# A nanobody against a gamma-glutamylcyclotransferase family protein

Target, from Bacillota: MKRYYIAYGSNLNVGQMRMRCPHATIFGTANLKGWELLFKGSKTGSYLTIEKSEDGTVPVVIWEVTAPDEAALDRYEGFPNFYYKRDIKLQYKGIRTGKRRTVTAFAYIMHEDR

Starting nanobody, numbered sequentially like the target: EVQLVESGGGLVQAGDSLRLSCTASGRLSSSAYVAWFRQAPGKEREFVSVIYLLQNVKDYADSVRGRFSISADSAKNTVYLQMNSLKPEDTAVYYCAVTEGGPSFNARSASSYDHWGQGTQVTVSS

Co-folded model of the target and the binder:
């Protein structure tokens, strides 16, 4: 079953994403309003994540991913222990059409207790 | 292959300021992470600061937060570390490093970075 995936970090790099997820395709781009991009972590680490913020926005790429691609992403992101997944409804601009549409896509987000 | 060159190091007195520069030989990707690390004699290399270029998102080690500031000038392909209120404990060789990131990327870990400069010496006398 295919799903839509929100990339905001290293998976914005098309070459790296294609290596990790050979069947994934770019679906569109968006500005994720109401969220901010920041480094968070523990005493020993600092990791890029997103967090709700009324005035924030995060530029993202939306990928269409297959189930094997999602399984590979889960492994790379350390789901469910390190990052969790959250479905977010957002307006995107289609890569081919340039038209704005709404889609539900998931993002990996660092657990708050980290 | 990208090459990084640090500059701006030197001998200063406690309380002084210095600005370090890290210039890349090729254009840095807009999605690159550029970090400063430092290594004092007899100690392990430690994290100082990082900038994620795409969104200008930054992090700092607790020991420098409020005193050091990282910034970038994409036109000059250069990242800066402004070091204010310098202390003798800041004495070290300062290195810049770059990566495109990766799975579960830890920005504070030296092993996360692919390319490193040769370093510039900063010495802070009391």

All structures and binding outcomes here were computed, not measured.

## CDR3 and its neighbours

The first mutant, binder Ser104 to Arg with Phe105 to Trp, left predicted binding unchanged. Arg104 traded serine's hydrogen bond to the target's Tyr76 backbone for packing against Glu77, Gly78 and Phe82, while Trp105 reached target Phe39. The extra bulk brought no net gain.

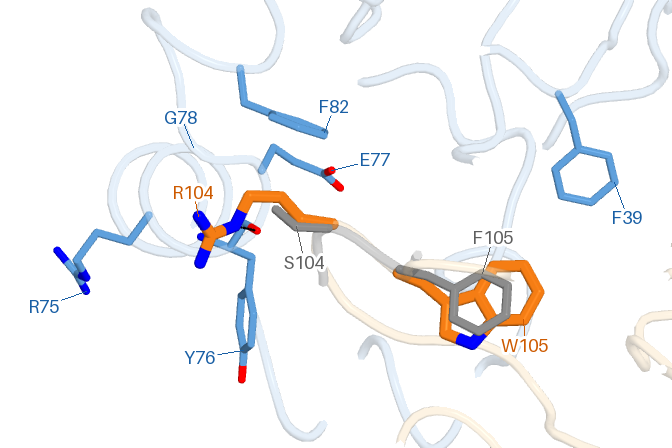
Ser104 to Arg and Phe105 to Trp near target Phe39, Glu77 and Phe82, with old side chains gray, new ones orange and target residues blue. Throughout, dashed lines are the polar contacts of just the one model drawn; the text counts only contacts that most of the models share.

Tyr33 to Leu with Glu100 to Leu was predicted to be harmless. The smaller Leu33 kept target Phe39 but lost Leu48. Backbone hydrogen bonds from Leu100 to target Ser10 and Gln16 replaced glutamate's bond to Asn13, perhaps compensating.

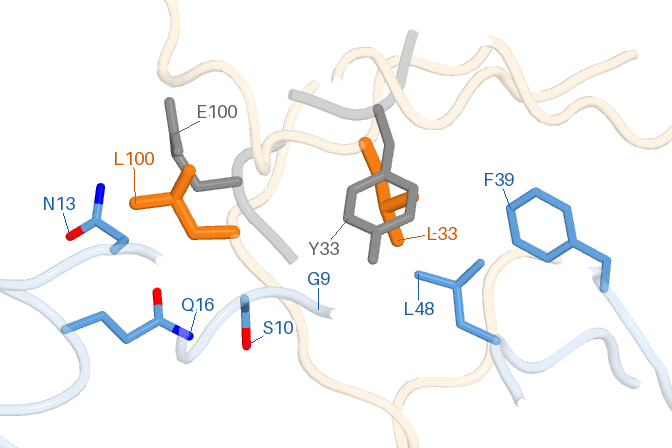
Tyr33 to Leu and Glu100 to Leu beside target Ser10, Asn13, Gln16 and Phe39.

Asp59 to His with Phe105 to Tyr also scored level with the baseline, still the starting design. Histidine, like aspartate, touched target Phe39 and hydrogen-bonded to Ser46, suggesting that the negative charge was dispensable. Position 105 remained peripheral.

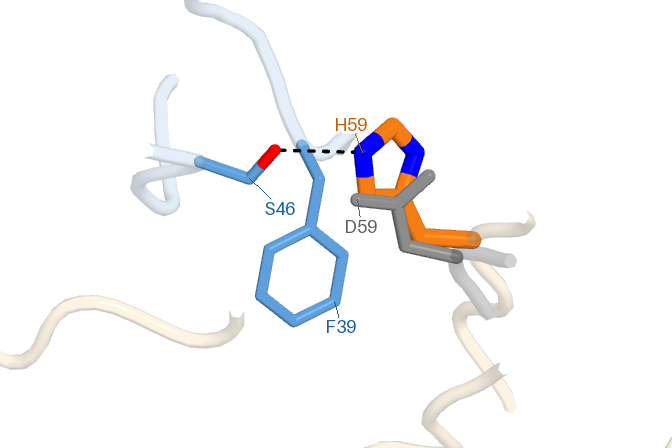
Asp59 to His beside target Phe39 and Ser46.

With Tyr52 to Leu and Asn106 to Ser, predicted binding was reduced. No reliable pose emerged. Tyr52 had covered target Leu37, Phe39 and Leu48, while Asn106 had hydrogen-bonded to Tyr47 and the Thr44 and Ser46 backbones. Serine may be too short for that network, though neither substitution was isolated.

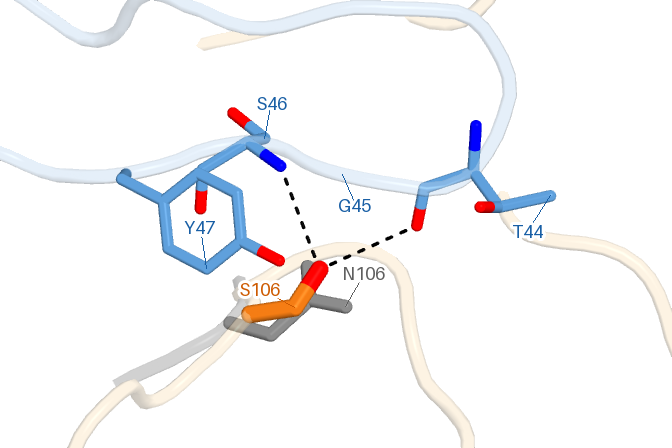
Asn106 to Ser beside target Thr44, Gly45, Ser46 and Tyr47.

Pro103 to Leu with Ser104 to Ala improved predicted binding and became the baseline. Proline had rested against target Arg20 and Tyr76. Leucine instead settled among Tyr8, Leu48, Glu77 and Tyr83, its backbone bonding to the last two. Ala104 exchanged serine's bond to target Tyr76 for a backbone bond to Glu77. Removing proline frees a backbone NH, which, together with hydrophobic burial, may explain the pair's gain.

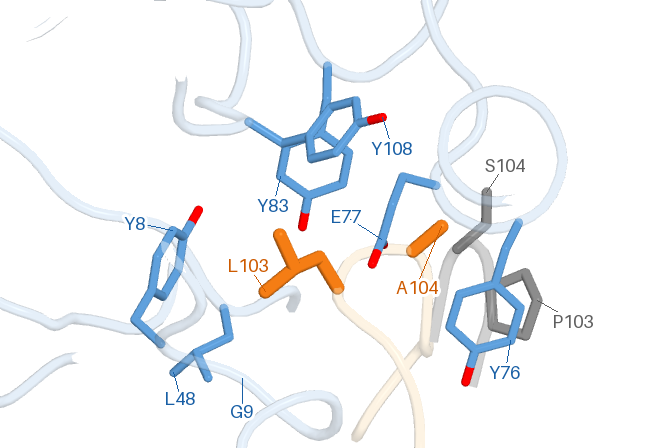
Pro103 to Leu and Ser104 to Ala near target Tyr8, Leu48, Glu77 and Tyr83, with the old binder laid onto the new pose.

## CDR1 and CDR2 around target Leu12

Ser31 to Thr with Gln55 to Phe scored below this baseline. Thr31, like serine, only grazed the target loop around Ser10. Phe55 lay against target Leu12, Leu37 and Pro59 but could not reproduce glutamine's hydrogen bond to the Thr57 backbone, and binder Leu54 lost target Pro59.

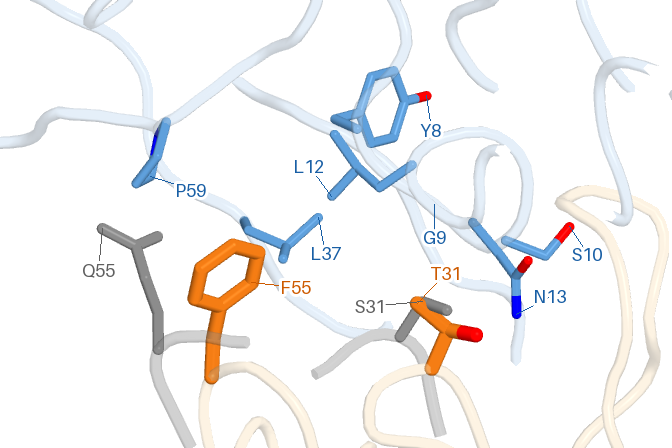
Ser31 to Thr and Gln55 to Phe near target Ser10, Leu12, Leu37 and Pro59.

Pairing Gln55 to Phe with Ser112 to Asn was predicted to be harmful too. Position 112 made no lasting contact either way, so the likelier cause was Phe55, which kept only target Pro59 and again lacked the hydrogen bond.

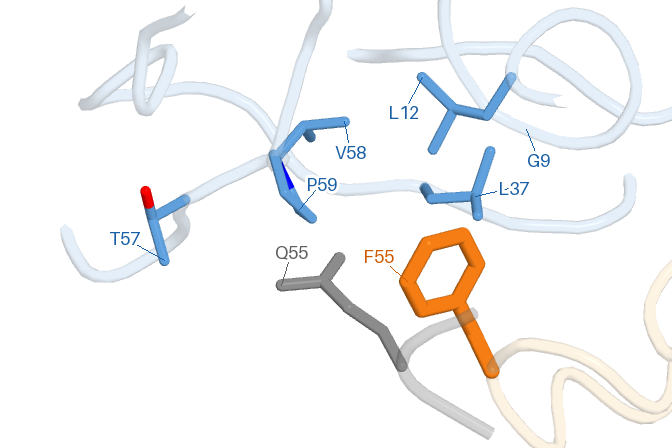
Gln55 to Phe near target Thr57 and Pro59.

For Tyr52 to Leu with Gln55 to Phe, predicted binding was unchanged. Leu52 gave up tyrosine's bonds to the target's Tyr8 and Gly9 backbones but retained Phe39 and Leu48. Phe55 spread across target Gly9, Leu12, Leu37 and Pro59, and binder Tyr33 gained a bond to target Ser10. The smaller residue at 52 may have offset the phenylalanine's cost.

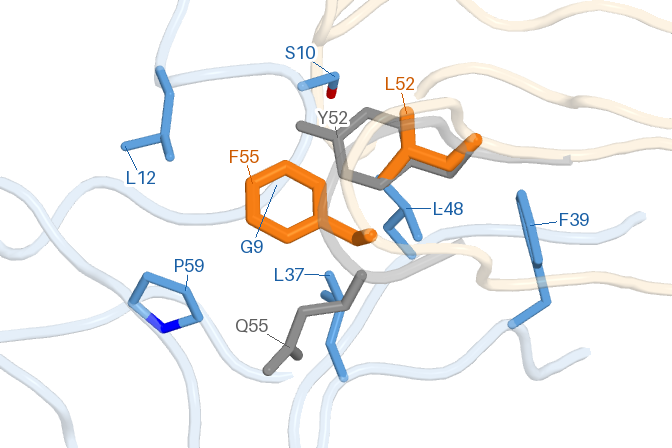
Tyr52 to Leu and Gln55 to Phe among target Gly9, Leu12, Leu37 and Phe39.

Ser31 to Thr with Tyr52 to Leu scored above the baseline, and both were carried forward. Where serine had hardly made contact, Thr31 nestled against target Ser10, Leu12 and Asn13, hydrogen-bonding to Asn13. Leu52 sat as in the previous mutant, and Gln55 was retained. Since Thr31 had only skimmed this loop alongside Tyr52 and Phe55, its fit probably depended on its neighbours.

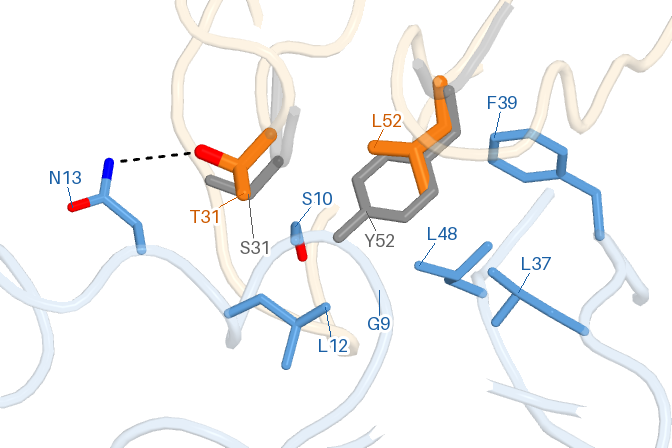
Ser31 to Thr and Tyr52 to Leu near target Ser10, Leu12, Asn13 and Phe39.

## The target's Ser10 loop and Phe39 strand

Predicted binding fell with Ser29 to Ile and Gly102 to Ser. Position 29 stayed marginal beside target Asn13. Gly102 had made backbone hydrogen bonds to target Ser10 and Tyr76, which serine lost, perhaps because a side chain disturbed the loop's conformation.

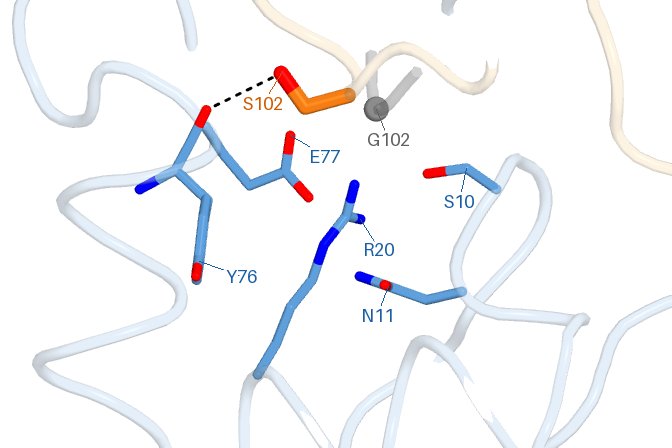
Gly102 to Ser near target Ser10 and Tyr76.

Val57 to Phe with Asp59 to Ile scored far below the baseline. The complex could no longer be modelled confidently. Val57 had fitted against target Leu37, Leu38 and Phe39, where a ring may be too bulky, and isoleucine cannot make Asp59's hydrogen bond to target Ser46. Either could have been responsible.

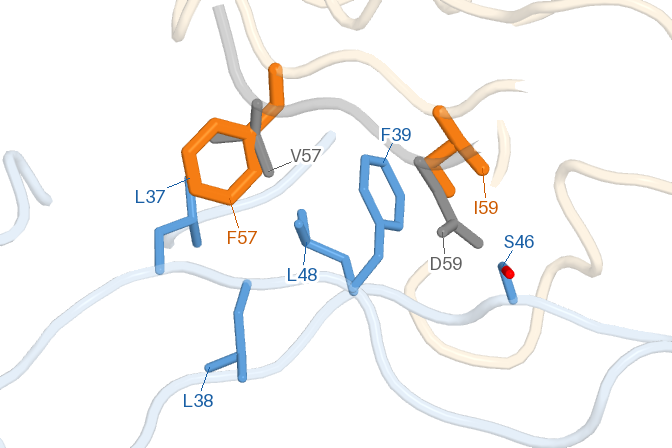
Val57 to Phe and Asp59 to Ile beside target Leu37, Leu38, Phe39 and Ser46.

Leu54 to Val with Gly101 to Ser was predicted to be helpful, giving the next baseline. The direct contacts explained little: position 54 still touched target Leu12, and 101 kept its backbone bond to Ser10. The gain may have been indirect, as binder Ser29 now bonded to target Asn13 and binder Gln55 to the target's Tyr8 backbone, although binder Tyr33 lost its bond to target Ser10.

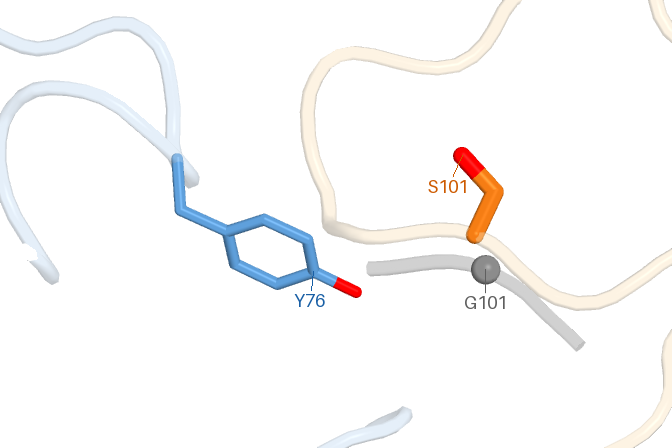
Gly101 to Ser with target Tyr76.

Gly102 to Thr with Phe105 to Tyr reduced predicted binding. Thr102 leaned against target Tyr76 and maintained a hydrogen bond there, while Tyr105 stayed peripheral. No obvious contact loss accounted for this, but Tyr105 had been tolerated earlier, hinting that glycine's flexibility mattered.

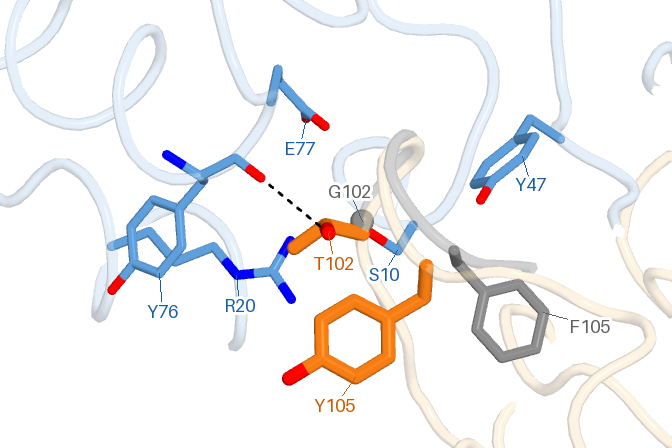
Gly102 to Thr and Phe105 to Tyr near target Tyr47, Tyr76 and Glu77.

Tyr33 to Trp with Phe105 to Leu was predicted to be strongly harmful. Trp33 added target Leu48 to its Phe39 contact, and position 105 still only brushed the target. However, binder Ser29, Val54 and Gln55 lost interactions with target Asn13, Leu12 and Tyr8, respectively. The larger ring may have displaced them, or Phe105 may have supported CDR3 internally.

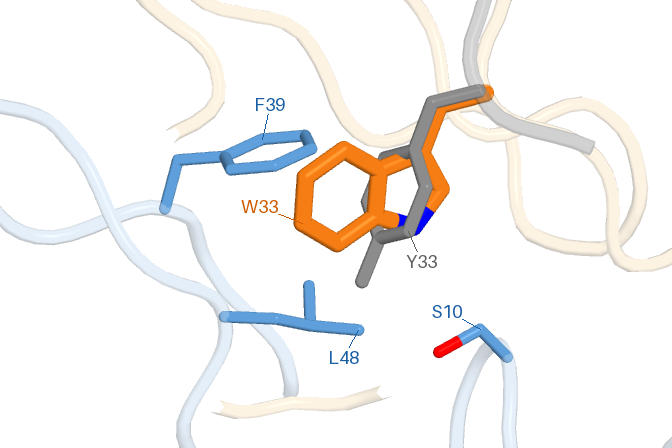
Tyr33 to Trp near target Ser10, Phe39 and Leu48.

Predicted binding dropped sharply with Thr31 to Phe and Gly102 to Glu. Phe31 lost threonine's whole hold on target Ser10, Leu12 and Asn13. Glu102 replaced glycine's bond to target Tyr76 with bonds to Ser10 and Asn11 and a salt bridge to Arg20, but approached the like-charged Glu77. Repulsion and the lost CDR1 contacts plausibly outweighed the additions.

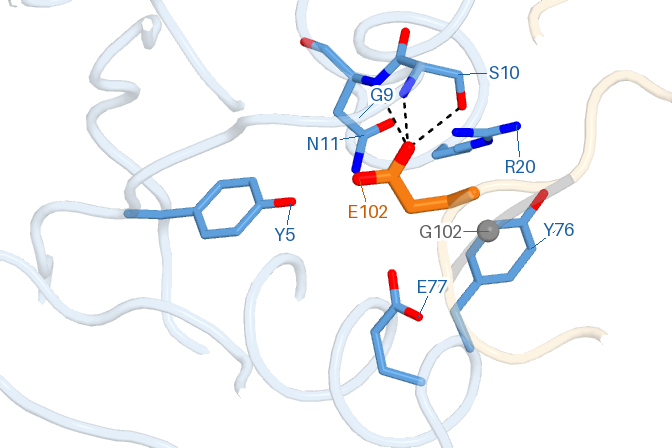
Gly102 to Glu among target Ser10, Asn11, Arg20 and Glu77.

Thr31 to Tyr with Val57 to Met likewise scored far below the baseline. Met57 touched the same target residues as valine: Leu37, Leu38, Phe39 and Leu48. Tyr31 still met target Leu12 and Asn13, but both it and binder Ser29 lacked the earlier bonds to Asn13, suggesting that a ring fits poorly at 31.

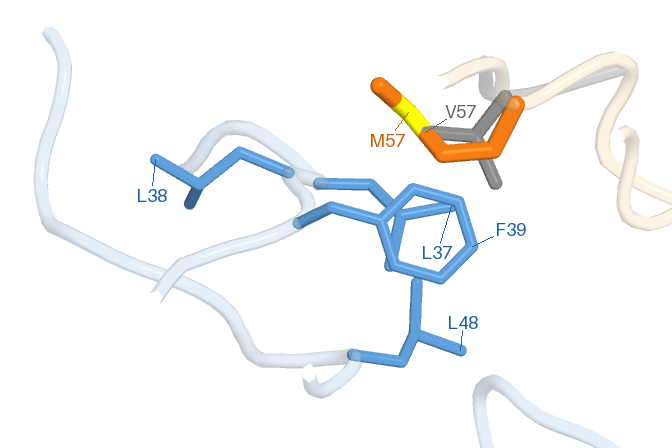
Val57 to Met against target Leu37, Leu38, Phe39 and Leu48.

## The whole interface

The best design carried Thr31, Leu52, Val54, Ser101, Leu103 and Ala104, and scored far above the start, with a confidently predicted interface.

Final sequence: EVQLVESGGGLVQAGDSLRLSCTASGRLSSTAYVAWFRQAPGKEREFVSVILLVQNVKDYADSVRGRFSISADSAKNTVYLQMNSLKPEDTAVYYCAVTESGLAFNARSASSYDHWGQGTQVTVSS

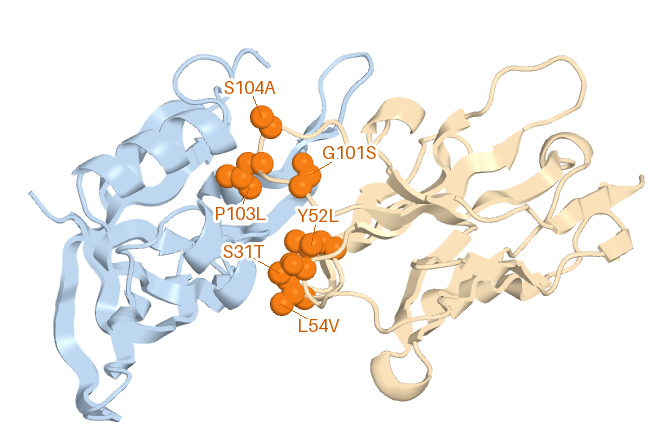
The final complex, with the target pale blue, the binder pale orange and side chains differing from the start as orange spheres.

The predictions favored a binder that covers the target's hydrophobic patch and hydrogen-bonds to the surrounding loops and backbone. In CDR3, that meant leucine at 103 against target Tyr8, Leu48 and Tyr83, alanine at 104, glycine at 102, and Asn106 and Ala107 bonding to the target's Ser46 backbone. Around target Phe39, they favored Tyr33, compact aliphatic residues at 50, 52 and 57, and a hydrogen-bonding side chain at 59. The target's Tyr8 to Asn13 loop suited small polar residues at 29, 31 and 101, valine at 54 and glutamine at 55.

Although substitutions were only tested in pairs, the predictions argued against rings at 31, 55 and 57, tryptophan at 33, isoleucine at 59, shortening Asn106 and replacing Gly102.